# Reading a nanobody interface on an ASCH domain-containing protein

The starting design is a nanobody that lies against its target, an ASCH domain-containing protein, using a framework face as well as all three CDR loops.

Target: MLLSFKADVFERVKSGEKIYEHRRVFPDESVKAYLYISTPVKAIVGIMRLDNRVQIESWKKKYSYDEATLSRIDNYLSKHTVAMEITEFQMTNAIPLEKLRNDLPGFVVPQMYYYIENTELLKYLEKNLDPVGEPIKHSFDNIPPELICTH

Starting nanobody: DVQLVESGGGLVQPGGSLRLSCAASGFPIKNYISGWFRQAPGKEREFIGAILRTGDFAFYAVSVKGRFTISRDNSKNTLYLQMNSLRPEDTAVYYCAAIALSYDDDEYEVYWGQGTLVTVSS

A model of the two together, with the target as the first chain:
């Protein structure tokens, strides 16, 4: 899968402030996602594992004891319905959009996401993305309410 | 008023080195993901690399990896680009940028410099 993000995703995932990815629509499956960072960066720059999709509304019961968390859940439900665990995140070198278009003339910028399985794009990314630093792994045991619908 | 000003561009021979500076005023550059972009004639502006707000991690476009290094001096409020092993295809106008999101994640602001020309030619 190729998935679209904003530039600060790296810091928020790295700091542990962002352990969930929130979407209006997302498949209920384990996904290896390549990260396209939108304007101004316009580049593919990393890989994440998304898993264990949850309905955001189900958190209303789980966090019913915390008014601040309930308020954030309601705010997130205005734009999103599901959340996926970011179980692993790997930063890579960047492949800028200009190079993607030159090397892959049919390259399409993702608006939200699209599948790339069995494509020339996937083969290209597997060859041209090199990991930078150690992968970040998240634990989902005993999640504090402060991490729910905050990023 | 918020401003970024690039300097250090010029003419350099292939294989040469150049150091670009980007002085920020009106805001502390350490509070932003900051980086460098370039625009070659007839092409769109291309991402080169960026440094995280912590300053402990940088990432680079594949075309410049191992040749270019981004650094930041918070005491001078300045971002740097060290360019080594320069090639004719590195000829472009180089821009620095500071990238911030609104605290709701729904919008972001990008502050751009005016650009500085680098020409790599014999």

All structures and outcomes here come from computation, and none has been checked by experiment. Numbering runs sequentially along each chain, without an antibody scheme.

The binder's Phe37, Ile99, Tyr108, Val110 and Trp112 gather around target Pro40, in a loop. Binder Tyr60 and Val62 form backbone-to-backbone hydrogen bonds with target Ala94, in a strand. CDR2 covers the target's hydrophobic Phe10, Val45 and Met91 and pairs with its charged Glu11 and Lys14, while CDR3 reaches target Lys6 and Asp8. This design is the first baseline.

## 1. p.Phe59Arg/p.Tyr108Phe

In CDR2, Phe59 rests on target Phe10, Val45 and Met91. In CDR3, Tyr108 lies against target Lys6, Thr39 and Pro40, hydrogen bonding to the threonine's backbone.

The modelled interaction gets much weaker, and the binder cannot be placed reliably. A charge on a hydrophobic patch is the likelier problem, though loss of the tyrosine hydroxyl may contribute.

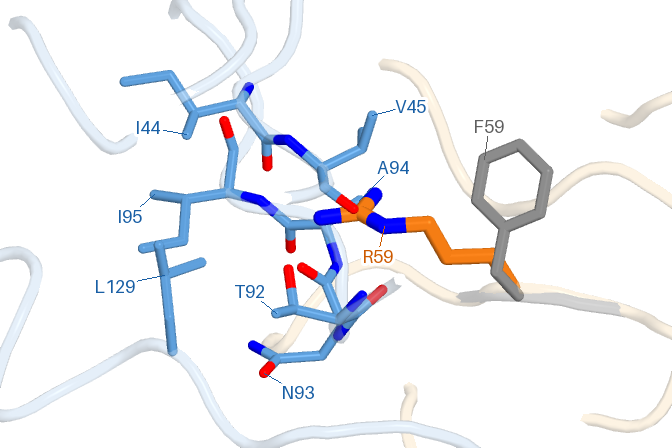
p.Phe59Arg overlaid on the earlier pose, with the old side chain gray, the new one orange, and target residues including Val45 and Ala94 blue. Each close-up shows one of several predicted models, with close polar atoms joined by dashes; some don't hold up in repeat predictions, and the text doesn't count them.

## 2. p.Leu52Tyr/p.Phe57Val

Both mutations fall in CDR2, where Leu52 touches target Glu11 and Phe57 covers target Met91 and Val132.

The pair is computed to be strongly unfavorable, leaving no dependable pose. Valine may be too short to replace the ring, or tyrosine may fit poorly against the target helix.

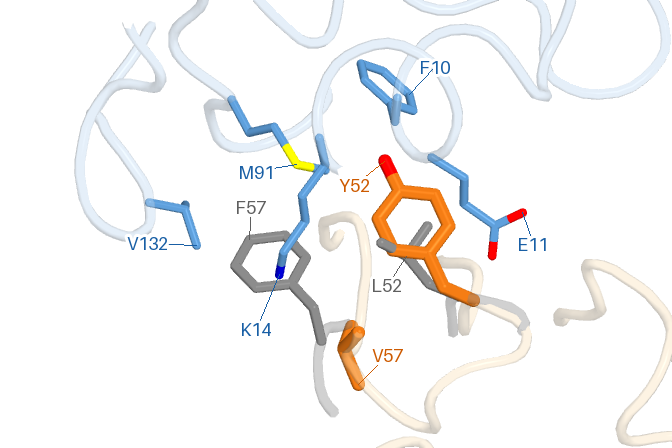
p.Leu52Tyr/p.Phe57Val overlaid on the earlier pose, near target Glu11, Met91 and Val132.

## 3. p.Ile33Tyr/p.Ile99Met

Ile33 in CDR1 meets target Ala7 and Glu11, and Ile99 in CDR3 sits on target Pro40.

Together these mutations make the modelled interaction far weaker. The placement becomes uncertain, so contacts cannot explain the loss, but either longer side chain might disturb a close fit.

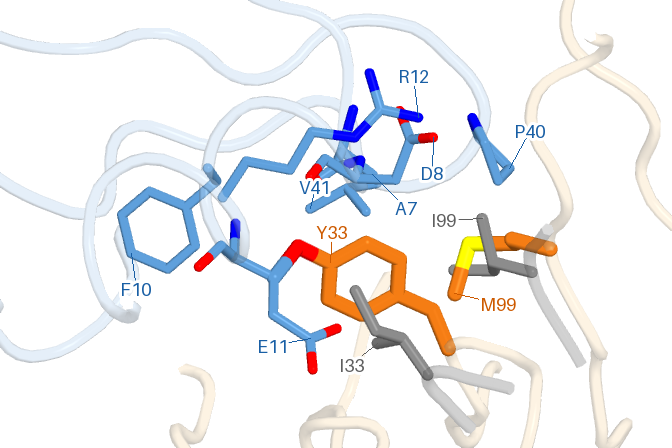
p.Ile33Tyr/p.Ile99Met with target Ala7, Glu11 and Pro40.

## 4. p.Tyr108Glu/p.Val110Leu

These CDR3 residues both touch target Pro40, with the tyrosine also reaching target Lys6 and Thr39.

The change is computed to be unfavorable. Binder Glu108 forms a salt bridge with target Lys6, and binder Leu110 stays on the proline. The new charge pair may not repay the lost ring packing and hydrogen bond, although leucine's bulk could also be responsible.

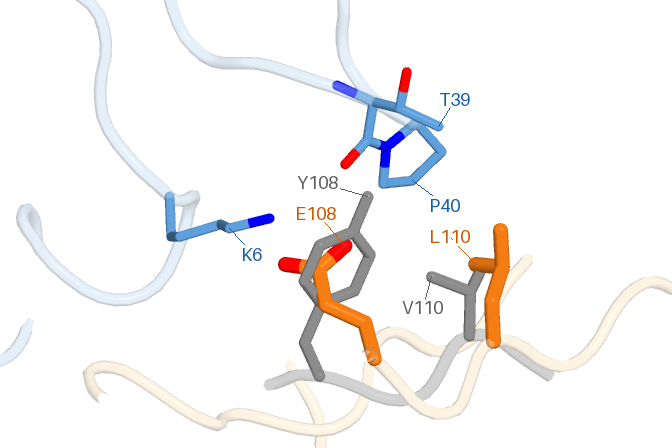
p.Tyr108Glu/p.Val110Leu beside target Lys6, Thr39 and Pro40.

## 5. p.Leu52Ala

This candidate trims the CDR2 leucine that leans on target Glu11.

The modelled interaction is essentially unchanged, and the baseline stays. Alanine still touches the glutamate, while binder Phe57 trades target Val132 for target Phe10 and Glu11. Either leucine contributes little here or the neighboring ring compensates.

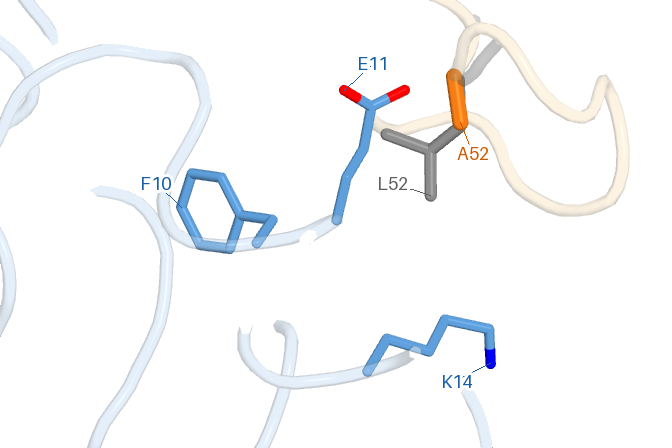
p.Leu52Ala with target Phe10, Glu11 and Lys14.

## 6. p.Arg53Lys

Arg53 in CDR2 engages target Glu11 through packing, a backbone hydrogen bond and a salt bridge.

The swap is computed to be neutral and is not kept. Lysine preserves the packing and hydrogen bond without the salt bridge, suggesting that this charge pair adds little.

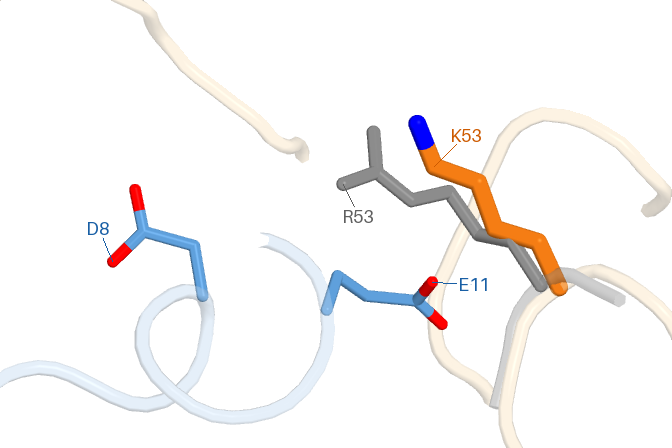
p.Arg53Lys near target Asp8 and Glu11.

## 7. p.Leu52Phe/p.Gly55Asp

In CDR2, Leu52 touches only target Glu11, and Gly55 has no consistent partner.

The modelled interaction gets stronger, and this candidate becomes the baseline. Binder Phe52 spans target Phe10, Glu11, Lys14 and Met91, while binder Asp55 forms a salt bridge with that lysine. In CDR3, Tyr108 shifts its hydrogen bonding from target Thr39 to target Ala7 and Asp8. A ring bridging helix and strand and a complementary charge are both plausible gains, which this candidate cannot separate.

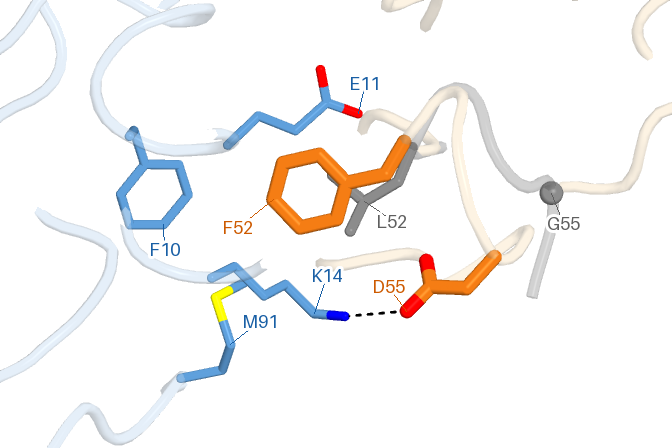
p.Leu52Phe/p.Gly55Asp with target Phe10, Glu11, Lys14 and Met91.

## 8. p.Tyr108Glu

Binder Tyr108 now contacts target Lys6, Ala7, Thr39 and Pro40, with hydrogen bonds to target Ala7 and Asp8.

The modelled interaction holds about level, so the baseline keeps tyrosine. Glutamate only grazes this surface, implying that the ring matters less than its contacts suggest. That casts suspicion on p.Val110Leu in candidate 4, though the baseline there is different.

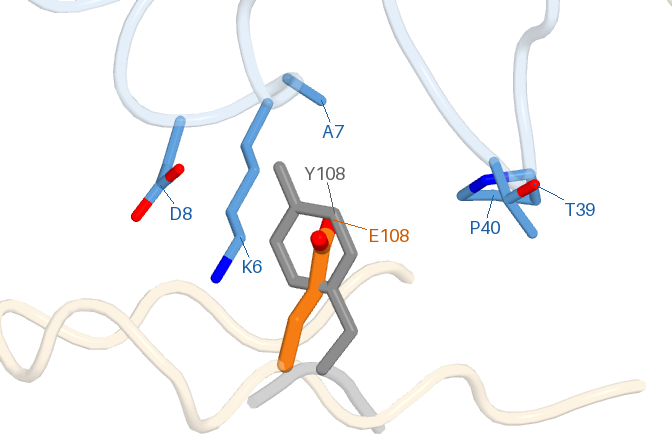
p.Tyr108Glu among target Lys6, Ala7, Asp8, Thr39 and Pro40.

## 9. p.Phe52Gly/p.Asp55Glu/p.Phe57Lys/p.Val110Leu

The binder's Phe52 and Phe57 share target Lys14 and Met91, its Asp55 pairs with the same lysine, and its Val110 touches target Pro40.

This combination is computed to be highly unfavorable, with no trustworthy pose. Removing both rings probably strips much of CDR2's packing, and the new lysine may repel target Lys14. No single mutation can be blamed.

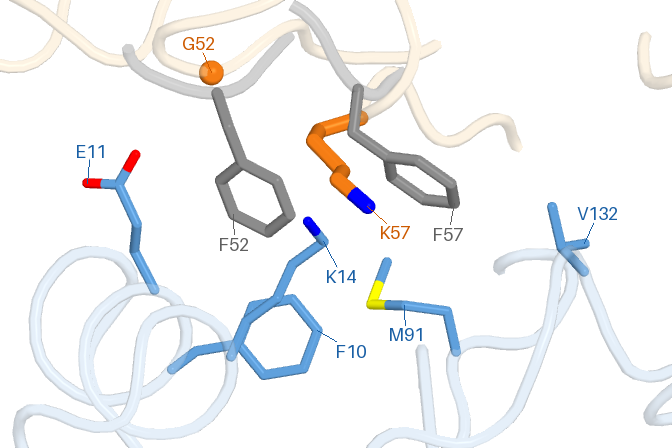
p.Phe52Gly/p.Phe57Lys overlaid on the earlier pose, near target Phe10, Lys14 and Met91.

## 10. p.Ile33Phe/p.Phe52Leu

Binder Ile33, on target Ala7 and Glu11, becomes aromatic. Binder Phe52, spanning target Phe10, Glu11, Lys14 and Met91, returns to leucine.

The net effect is computed to be neutral, and the baseline stands. Binder Phe33 meets target Ala7 and Val41, while the leucine keeps the helix contacts but misses target Met91. Some CDR3 hydrogen bonds also rearrange. The mutations may each do little, or they may cancel.

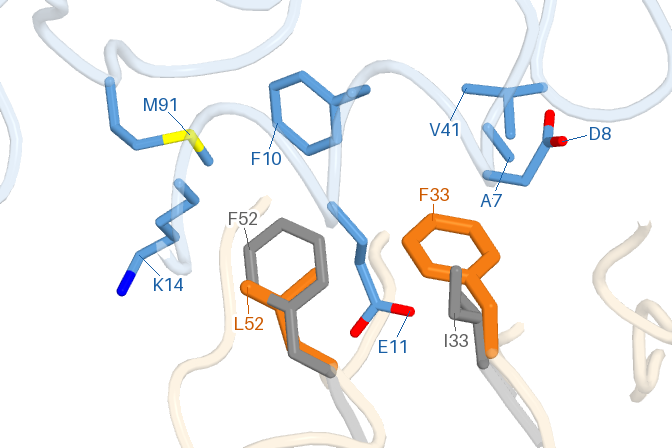
p.Ile33Phe/p.Phe52Leu with target Ala7, Phe10, Val41 and Met91.

## 11. p.Phe52Ser/p.Tyr108His

This candidate replaces the CDR2 ring on target Phe10, Glu11, Lys14 and Met91, along with the CDR3 tyrosine beside target Lys6 and Pro40.

The modelled interaction gets weaker. Binder Ser52 hydrogen bonds to target Glu11, binder His108 finds no lasting contact, and salt bridges gained elsewhere fail to compensate. Since candidate 8 tolerates losing the tyrosine, the missing phenylalanine is the likelier cause.

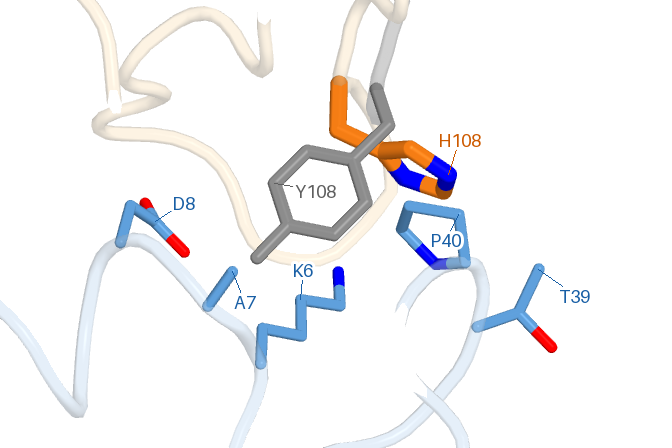
p.Tyr108His near target Lys6, Asp8, Thr39 and Pro40.

## 12. p.Thr54Ser

Thr54 in CDR2 only brushes target Glu11.

Little changes in the strength of the modelled interaction, and the mutation is not adopted. Serine is just as peripheral, so the methyl group seems dispensable, even though CDR3 loses some hydrogen bonds.

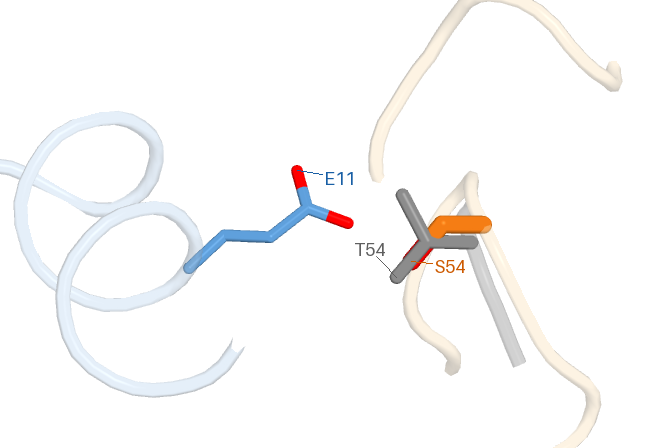
p.Thr54Ser beside target Glu11.

## 13. p.Asp106Gly/p.Tyr108Glu

In CDR3, Asp106 holds target Lys6 by a salt bridge and a backbone hydrogen bond, while Tyr108 spans target Lys6 to Asp8, Thr39 and Pro40.

The pair is computed to be about neutral, leaving the baseline in place. Glycine retains the backbone bond, and binder Glu108 lies against target Lys6, close to the like-charged target Asp8. Binder Thr54 gains hydrogen bonds to target Glu11, which may offset the losses.

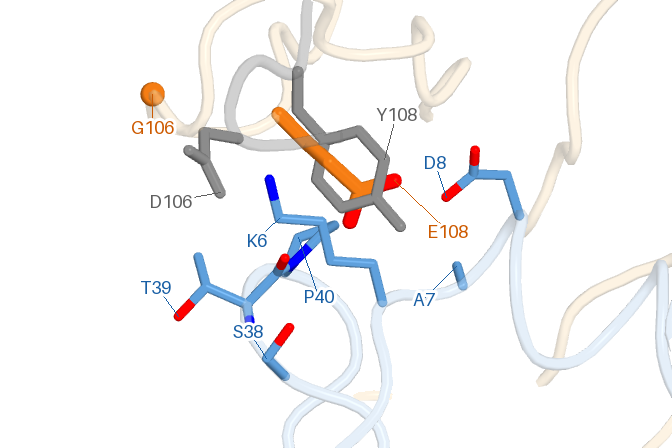
p.Asp106Gly/p.Tyr108Glu with target Lys6, Asp8 and Pro40.

## 14. p.Phe52Ser/p.Arg53Asn/p.Phe57Lys/p.Asp106Pro

The binder's Phe52 and Phe57 cover target Lys14 and Met91, while its Arg53 and Asp106 pair with target Glu11 and Lys6, respectively.

A much weaker modelled interaction results, without a reliable placement. As in candidate 9, both CDR2 rings are gone, which seems the main cost. Proline could also distort CDR3.

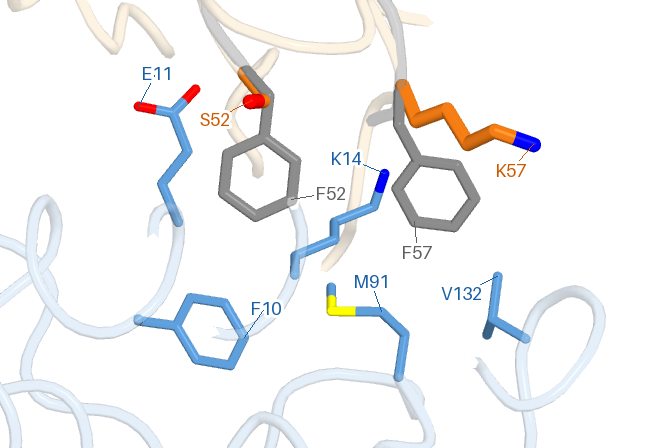
p.Phe52Ser/p.Phe57Lys overlaid on the earlier pose, near target Phe10, Lys14 and Met91.

## 15. p.Ile33Phe

Binder Ile33, touching target Ala7 and Glu11, now changes alone.

The mutation is computed to be favorable and joins the baseline. The ring keeps both contacts and adds target Phe10, probably extending the hydrophobic cluster. The binder's Phe57 and Phe59 pick up target Gly133 and Ala94, respectively, and its Tyr108 hydrogen bonds to target Thr39 again.

Candidate 10 differs only in having leucine at binder position 52, so phenylalanine there appears to help too. Candidate 3's loss also looks less like intolerance of a ring at binder position 33; the hydroxyl, the methionine or the earlier background could explain it.

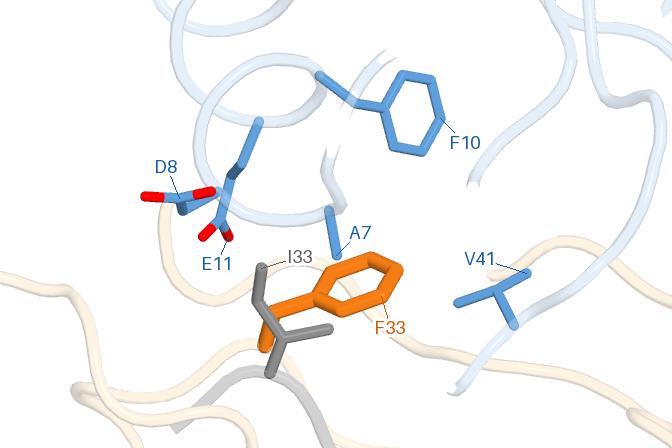
p.Ile33Phe with target Ala7, Phe10, Glu11 and Val41.

## 16. p.Thr54Ser/p.Leu101Phe/p.Tyr103Glu/p.Tyr108Glu

Binder Thr54 skims target Glu11 and Ser15. In CDR3, Leu101 rests on target Asp8, Tyr103 has no stable contact, and Tyr108 engages target Lys6, Thr39 and Pro40.

The modelled interaction gets stronger, and all four mutations are kept. Binder Phe101 covers target Ala7 as well as Asp8, and binder Glu108 touches target Lys6 and hydrogen bonds to the backbone of target Ala7. The binder's Ser54 stays marginal and its Glu103 unengaged. Because p.Thr54Ser and p.Tyr108Glu are each neutral on an earlier baseline, the new ring is an attractive explanation, but it is never tried alone.

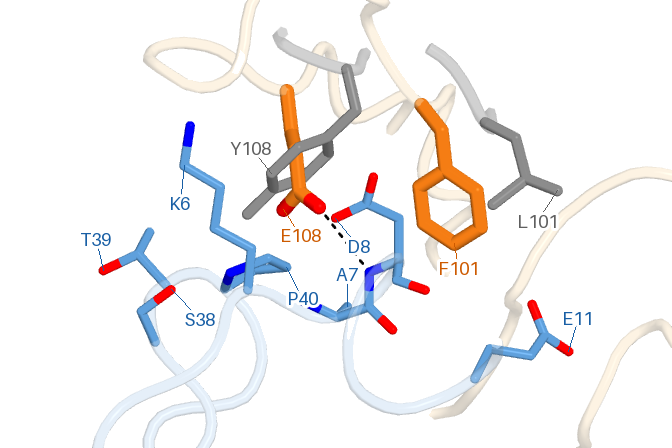
p.Leu101Phe/p.Tyr108Glu with target Lys6, Ala7, Asp8 and Pro40.

## The resulting design

Candidate 16 is the best overall, with a modelled interaction far stronger than the starting design's. It carries p.Ile33Phe/p.Leu52Phe/p.Thr54Ser/p.Gly55Asp/p.Leu101Phe/p.Tyr103Glu/p.Tyr108Glu.

Final nanobody: DVQLVESGGGLVQPGGSLRLSCAASGFPIKNYFSGWFRQAPGKEREFIGAIFRSDDFAFYAVSVKGRFTISRDNSKNTLYLQMNSLRPEDTAVYYCAAIAFSEDDDEEEVYWGQGTLVTVSS

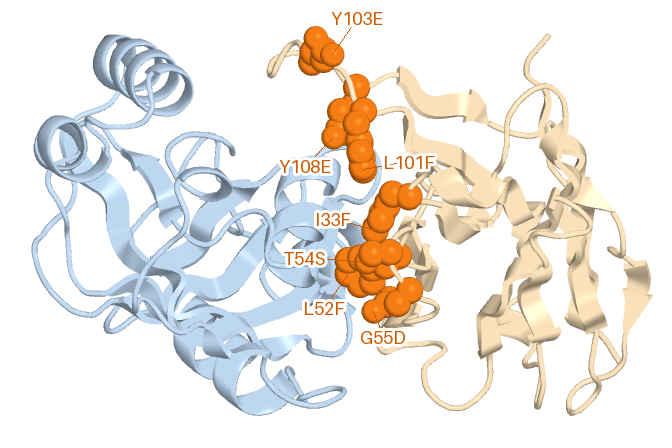
The final complex, with the target pale blue, the binder pale orange, and side chains that differ from the start as orange spheres.

## What this target wants

The predictions favor aromatic packing around target Phe10 and Met91, supplied by phenylalanines at binder positions 33, 52, 57 and 59. The evidence is cleanest for 33 and 52, since the other two change only in combinations. An aspartate at binder position 55, facing target Lys14, and a phenylalanine at binder position 101, over target Ala7 and Asp8, each belong to a favorable combination.

The best model also retains the binder's hydrophobic Phe37, Ile99, Val110 and Trp112 around target Pro40, and backbone hydrogen bonds to target Ala94, Glu11 and Lys6, though their separate contributions are untested. Binder positions 53 and 54 accept conservative changes, and 106 and 108 can tolerate larger ones.

The predictions argue against combinations that replace the CDR2 rings with small or charged residues. Salt bridges appear to be poor substitutes for that packing, so the favored approach is to keep the hydrophobic patch covered and place complementary charge at its rim.